# Fitting a nanobody to an alpha/beta hydrolase

How does a binder grip a surface that water already suits? This site on an alpha/beta hydrolase from Flavobacteriaceae mixes amides, charges and exposed backbone with a few hydrophobic side chains. Any polar group that the binder buries needs a new partner to replace the water it loses.

Target sequence, possibly a single domain: MKENKPKHQQSLEIPKVILFTARLFEKISPELATQFAMKLFTTPIRYKIPKREFEMDRNSQQELLEIPAIQKKVMLYQYGTGDKKVLLVHGWGGRGTQLVKIADEFLKMGYQVFSFDAPAHGKAPGKTSNMTEFIAAILEIEKKYGPFEYAVGHS

Starting nanobody: QVKLEESGGGSVQAGGSLRLSCAASGHISRRYAMGWFRQVPGKEREGVARITFNGAYTWYADSVRDRFTISQDNAKNTVYLQMNSLKLEDTAIYYCTLRPWGSTPRYSTDGVWGQGTQVTVSS

This is the structural model for those sequences.
């Protein structure tokens, strides 16, 4: 099956193969369908960085950061320089450069921008993640690099 | 292990210009940014300007914005501070710094510091 999806769109469409597989498992066992759905919702797709994000990706300082509470690593981005800080949080299936347009506006206002790839996203290791892990990453980054004047999230 | 050597300081009349240089010896990691602080005797050091190692981003204190320009020559590991429209209040010892990218450019913290170069602006 060939799909022509936008690289950064969180689609409301569910691929037909996934729907067929879920329906097949439901016929065999409701428990199998539930396990499949849980796996699906915790396994983000890693999209390639689109061209509009190349500047932020190229010009940020990047390093893996250990998040002790979840024993996982995230990729931390530090973008621009300034004496005030903002934290940008990408959406499910996104990456630390997803909010580049907002990042660039904060640079104009004199902020240094922080962001990250959550577990299993972008350049961060792992295959699965969940919202609790996003929160754990945010808390650790705030602890080590805060205070931030603002935190901005993508839904 | 990294040493910073400043040059270009001196005396100039108000309204004039000076160009400071800071050459770094040794390897400089992408995790660091170079910048300038200044100190008036009896006062705390204050941040003047910073440039990220990749050259893409700069920061300036409000007091020098639009008058000072920081730039770099990566081939020579050298950072420059072009100071135009100098004022009496710009009289200070200017220090080159090398500090982590995540550190504040405004306030003095630990890092690698040059010896300082005197800039004196007279009326």
């Amino acid at each position: 099956m060939k799909e022509n999806k936008p690289k950064h769109q969180q689609s409301l469409e569910i691929p037909k193969v996934i729907l067929f597989t879920a329906r097949l498992f439901e016929k065999i066992s409701p428990e199998l369908a539930t396990q499949f759905a849980m796996k699906l919702f915790t396994t983000p797709i890693r999209y390639k960085i689109p061209k509009r994000e190349f500047e932020m990706d190229r010009n940020s300082q990047q390093e893996l950061l250990e998040i002790p509470a979840i024993q996982k690593k995230v990729m931390l981005y530090q973008y621009g320089t300034g004496d005030k800080k903002v934290l940008l949080v990408h959406g499910w299936g996104g990456r630390g450069t997803q909010l580049v347009k907002i990042a660039d506006e904060f640079l104009k206002m004199g902020y240094q921008v922080f962001s990250f790839d959550a577990p299993a996203h972008g350049k961060a290791p792992g295959k699965t993640s969940n919202m609790t892990e996003f929160i754990a990453a945010i808390l650790e980054i705030e602890k080590k690099y805060g205070p931030f004047e603002y935190a901005v999230g993508h839904s | 292990q990294v040493k910073l050597e400043e040059s270009g300081g001196g005396s100039v009349q108000a309204g004039g210009s000076l160009r400071l240089s800071c050459a770094a010896s040794g390897h400089i990691s992408r995790r660091y940014a170079m910048g300038w602080f200044r100190q008036v005797p009896g006062k705390e050091r204050e941040g003047v300007a910073r440039i990220t190692f990749n050259g893409a981003y700069t920061w300036y204190a409000d007091s020098v914005r639009d008058r000072f320009t920081i730039s770099q020559d990566n081939a020579k590991n050298t950072v420059y501070l072009q100071m135009n429209s100098l004022k009496l209040e710009d009289t200070a010892i200017y220090y080159c710094t090398l500090r982590p990218w995540g550190s504040t450019p405004r306030y003095s913290t630990d890092g690698v510091w040059g010896q300082g170069t005197q800039v004196t602006v007279s009326s």

Every structure and effect on binding here comes from computation, not experiment. Each mutant is compared with the working design, the best so far. Numbering is sequential along each chain, and residues belong to the binder unless marked as the target's.

## 1. A56V

A56 in CDR2 rests against target N59. Is A56V predicted to improve binding, or to be a liability?

It improves predicted binding and joins the working design. Valine touches the same residue, perhaps filling the space more snugly.

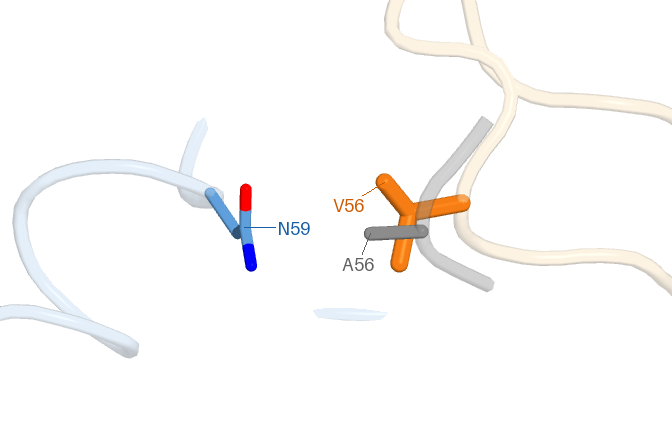
A56V beside target N59, with the old side chain gray, the new one orange and target residues blue. These views use one predicted model apiece and draw its polar contacts as dashes; the text counts only contacts that most of the models share.

## 2. R99P

R99 in CDR3 has no lasting target contact. Does R99P make the modelled binder less effective?

No, more effective, and the swap is kept. Proline makes no lasting contact either, but the pose shifts. R30 gains a salt bridge to target E63, and N54 and Y57 hydrogen-bond to target N59 and Y79, while R50 and W101 lose hydrogen bonds. Proline may act by restricting the loop's shape.

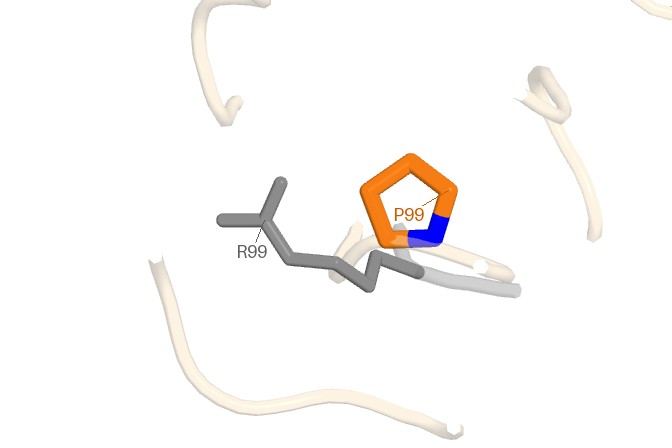
R99P, with no target residue near enough to draw.

## 3. G102A

The backbone of G102 in CDR3 hydrogen-bonds to target Q78 and K85. Is G102A a stronger or weaker predicted binder than the working design?

A weaker one. Alanine keeps both bonds and meets target F114 and Y145, but W101 leaves target L76. Even a methyl group may crowd this spot.

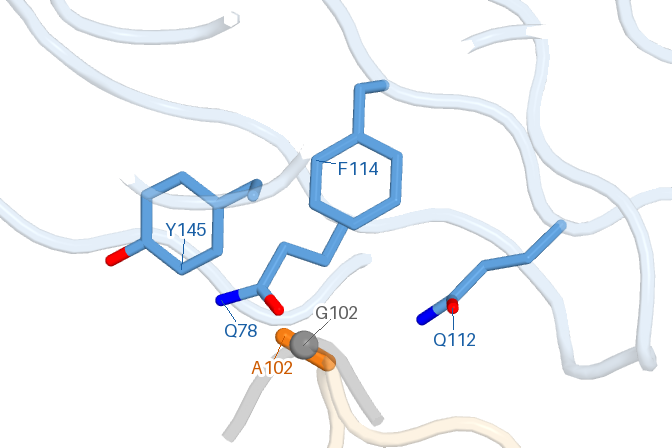
G102A among target Q78, Q112, F114 and Y145.

## 4. N54S and G102S

N54 in CDR2 hydrogen-bonds to target N59, and G102 to target Q78 and K85. Do N54S and G102S together help predicted binding, or hurt it?

They hurt it badly. S54 only grazes target N59. S102 keeps its backbone bonds and meets target Y145, but W101 again leaves target L76. Either swap could be responsible.

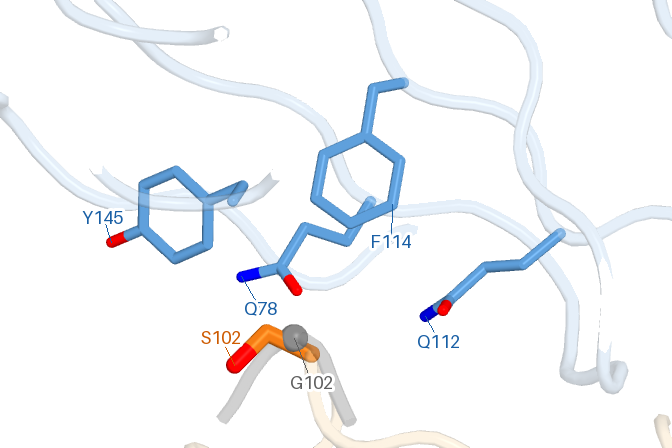
G102S among target Q78, Q112, F114 and Y145.

## 5. W101S

W101 in CDR3 lies against target Q61, L76, Q78 and Y145. Does W101S render the modelled binder less effective?

Yes, far less. Serine hydrogen-bonds to target Q78, but one bond apparently cannot replace the broad surface of the indole ring.

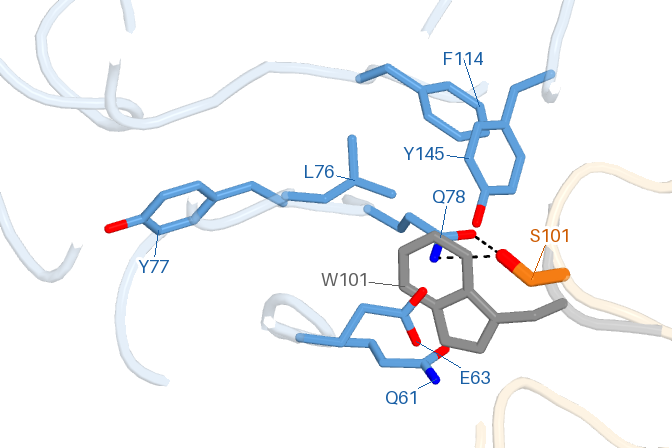
W101S with target Q61, E63, L76, Y77, Q78, F114 and Y145.

## 6. Y57L

Y57 in CDR2 contacts target N59, Y79, G80 and L107, with a hydrogen bond to that tyrosine. Is Y57L expected to bind more strongly or more weakly?

More weakly. Leucine reaches only target Y79 and L107 and loses the bond, suggesting that hydrophobic bulk alone is not enough.

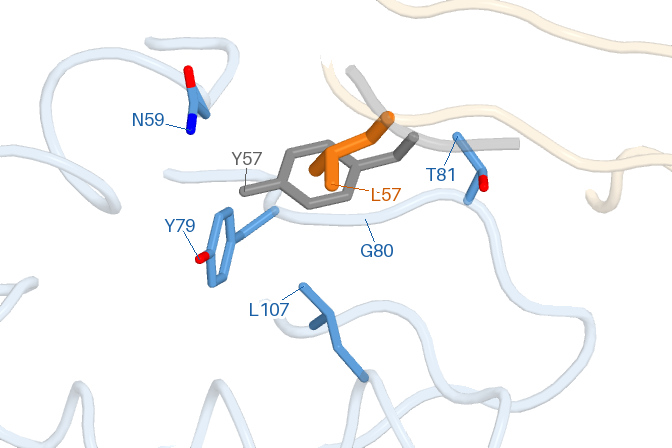
Y57L with target N59, Y79, G80, T81 and L107.

## 7. A33N and S108D

Neither A33 in CDR1 nor S108 in CDR3 consistently touches the target. Do A33N and S108D improve predicted binding, or are they a liability?

They improve it, and both are carried forward. N33 hydrogen-bonds to target Q61, and R31 gains contacts with target S60 and Q61, although R30 loses its salt bridge. D108 has no regular partner. The new amide pairing plausibly helps, but neither swap is tested alone.

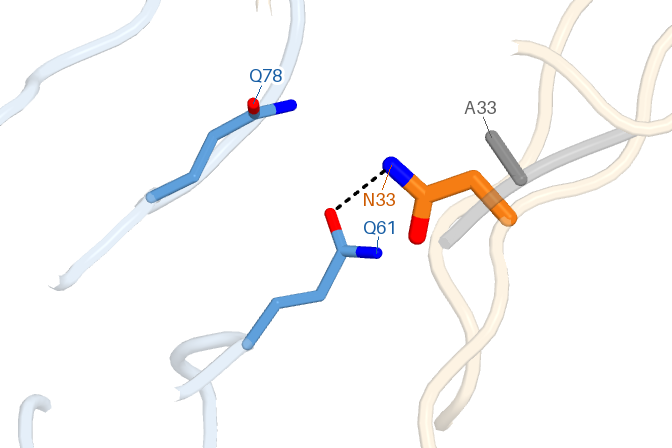
A33N beside target Q61 and Q78.

## 8. P105A

P105 in CDR3 sits against target G82. Does P105A leave the binder less effective in the prediction?

Yes, much less. Alanine loses that contact, the binder shifts, and R31 lets go of target S60 and Q61. Proline's ring may both supply the contact and brace the loop.

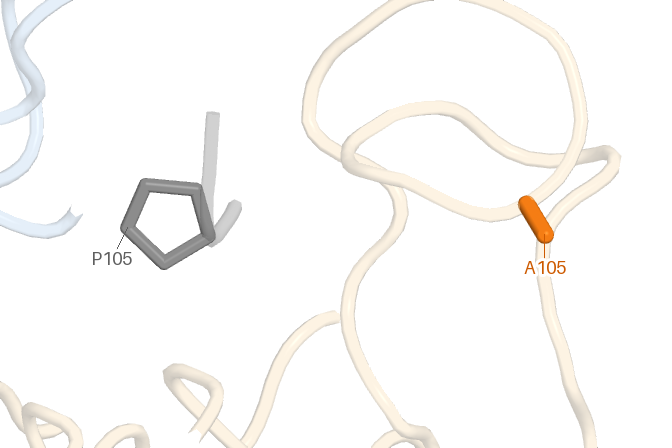
P105A, with the old binder laid onto the new pose and no target residue close enough to draw.

## 9. G102N

G102 holds target Q78 and K85 through its backbone. Which describes the G102N mutant: a stronger predicted binder, or a weaker one?

A far weaker one. Asparagine touches target F114 and Y145, but both backbone bonds disappear. Its side chain probably pushes the loop away.

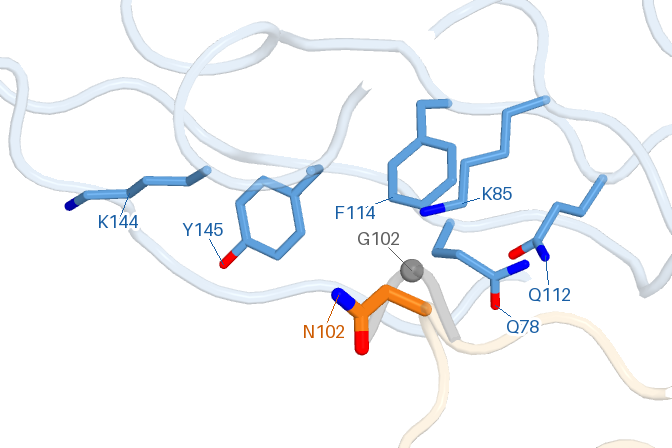
G102N among target Q78, K85, Q112, F114, K144 and Y145.

## 10. T58S

T58 in CDR2 just brushes target T81. Is T58S a gain for computed binding, or a liability?

Neither; it is about neutral, and T58 stays. Serine makes the same glancing contact, so threonine's methyl seems to matter little.

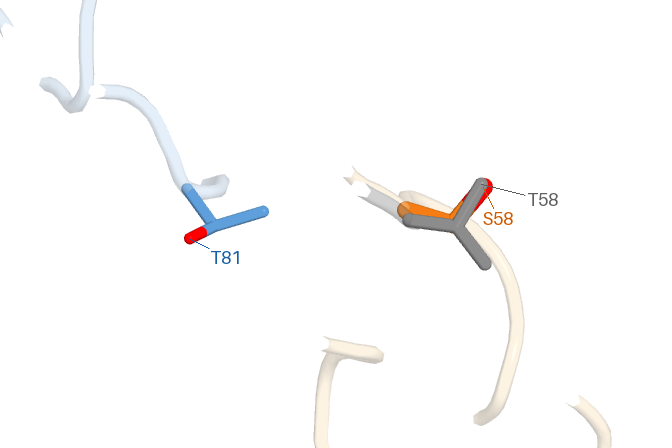
T58S beside target T81.

## 11. F53L and P105F

F53 in CDR2 covers target N59, S60 and Q61, while P105 meets target G82. Do F53L and P105F make the modelled binder less effective?

Yes, by a wide margin. Neither new residue holds a target contact. Leucine may lack the flat face needed, and phenylalanine the loop constraint, but their effects cannot be separated.

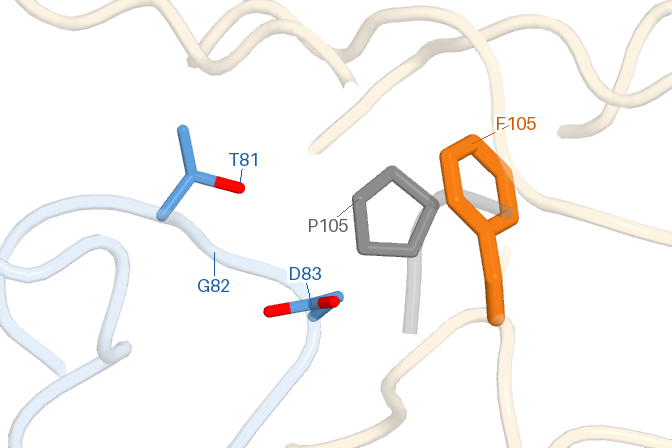
P105F near target T81, G82 and D83.

## 12. N54Y

N54 both touches and hydrogen-bonds to target N59. Is N54Y predicted to be stronger or weaker than the working design?

Weaker. Tyrosine merely skims target R58 and N59. A compact amide probably places the hydrogen bond where a long ring cannot.

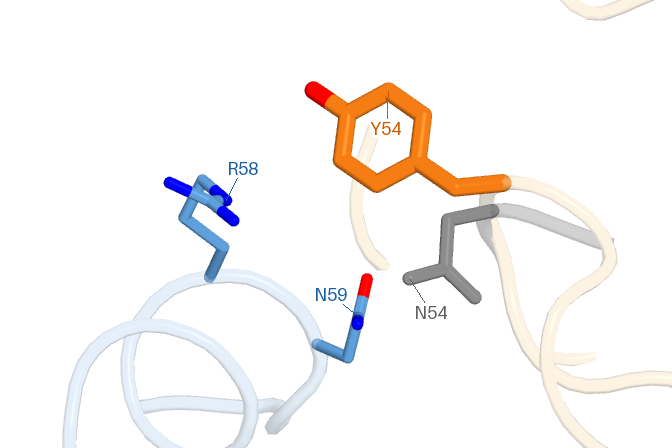
N54Y beside target R58 and N59.

## 13. T104P

T104 in CDR3 leans on target D83. Does T104P help or hinder predicted binding?

Neither appreciably, so T104 remains. Proline keeps that contact. A few others vanish, including the bond from G102 to target Q78, and the contacts do not explain why this costs so little.

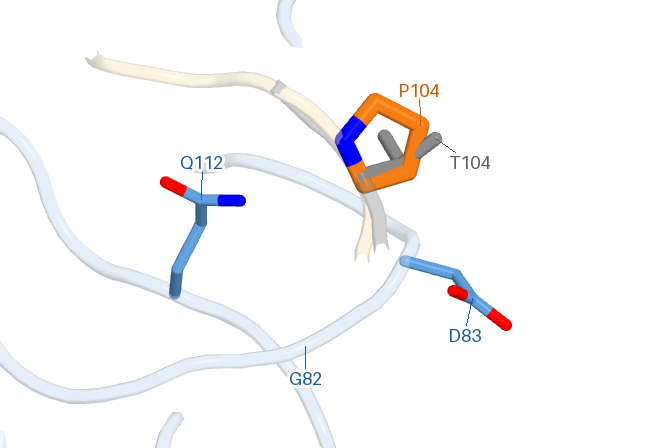
T104P near target G82, D83 and Q112.

## 14. G102H

G102 offers its backbone to target Q78 and K85. Does G102H render the modelled binder less effective?

Yes, less effective. Like asparagine, histidine trades both bonds for contact with target F114 and Y145. Crowding could account for every swap here, though the penalty does not simply follow size.

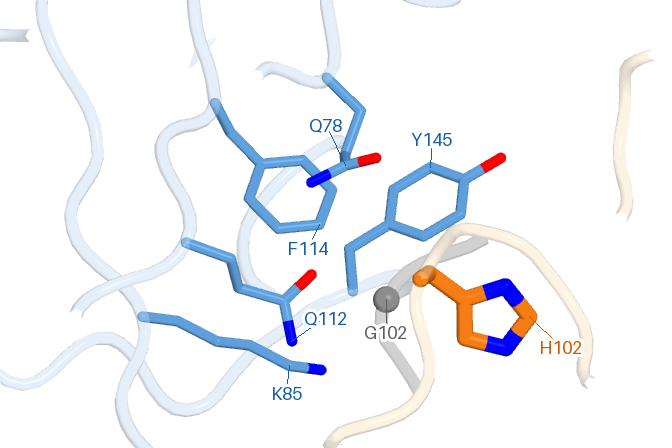
G102H among target Q78, K85, Q112, F114 and Y145.

## 15. N54A and P105V

N54 bonds to target N59, and P105 rests on target G82. Do N54A and P105V give a stronger or weaker predicted binder?

A much weaker one. No reliable binding arrangement emerges, so new contacts cannot be read, and neither swap can be singled out.

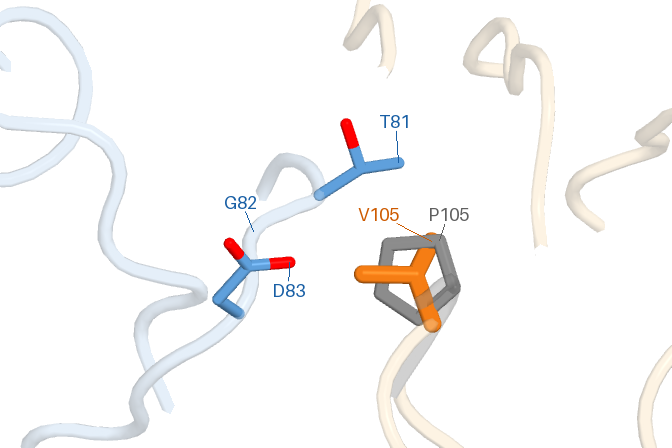
P105V with target T81, G82 and D83.

## 16. R31F

R31 in CDR1 hydrogen-bonds to the backbone of target D57 and S60, and also holds target Q61. Does R31F improve computed binding, or is it a liability?

It is a liability. Phenylalanine finds no stable contact, and N33 loses its bond to target Q61. Arginine's hydrogen-bond donors are probably what the ring cannot replace.

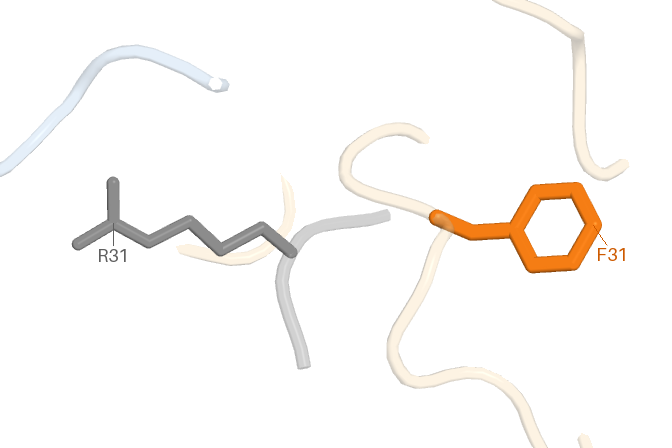
R31F, with the old binder laid onto the new pose and no target residue near enough to show.

## 17. S103R

The backbone of S103 in CDR3 hydrogen-bonds to target Q112. Is S103R expected to make the binder less effective?

Yes, far less. That bond disappears, the binder moves, and arginine finds no steady partner. Its bulk or positive charge may be hard to accommodate here.

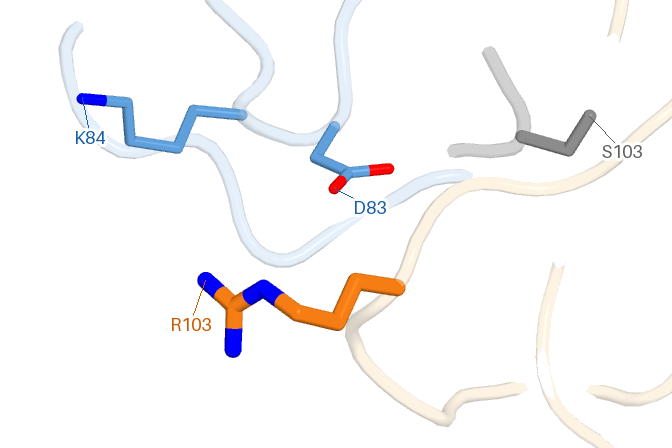
S103R near target D83 and K84, with the old binder laid onto the new pose.

## What this target wants from a binder

The best design is mutant 7, which carries A33N, A56V, R99P and S108D. It is predicted to bind far better than the start, with a confidently modelled interface.

Final sequence: QVKLEESGGGSVQAGGSLRLSCAASGHISRRYNMGWFRQVPGKEREGVARITFNGVYTWYADSVRDRFTISQDNAKNTVYLQMNSLKLEDTAIYYCTLPPWGSTPRYDTDGVWGQGTQVTVSS

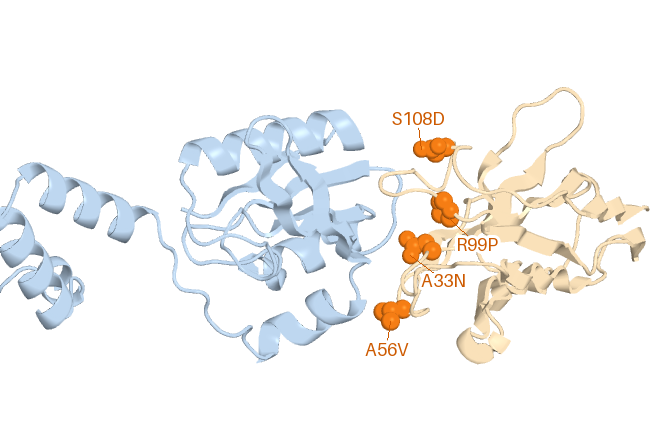
The final complex, with the target pale blue, the binder pale orange and the side chains that differ from the start as orange spheres.

In CDR3, the predictions favor a broad aromatic at 101, spread over the target's strands, followed by glycine at 102 and a small residue such as serine at 103. The backbones of those two bond to target Q78, K85 and Q112. Proline is favored at 99 and 105, probably for loop shape. R106 pairs with target D83, though no swap tests it.

In CDR1 and CDR2, the predictions favor well-placed hydrogen bonds to the target's D57–Q61 stretch: arginine at 31, asparagine at 54 and, on evidence shared with D108, asparagine at 33. Valine at 56, tyrosine at 57 and probably phenylalanine at 53 supply the packing. Positions 58 and 104 tolerate the swaps tried.

The modelled results argue against adding a side chain at 102, placing arginine at 103, replacing P105, shrinking the contacting aromatics, or exchanging R31 or N54 for a bulky ring.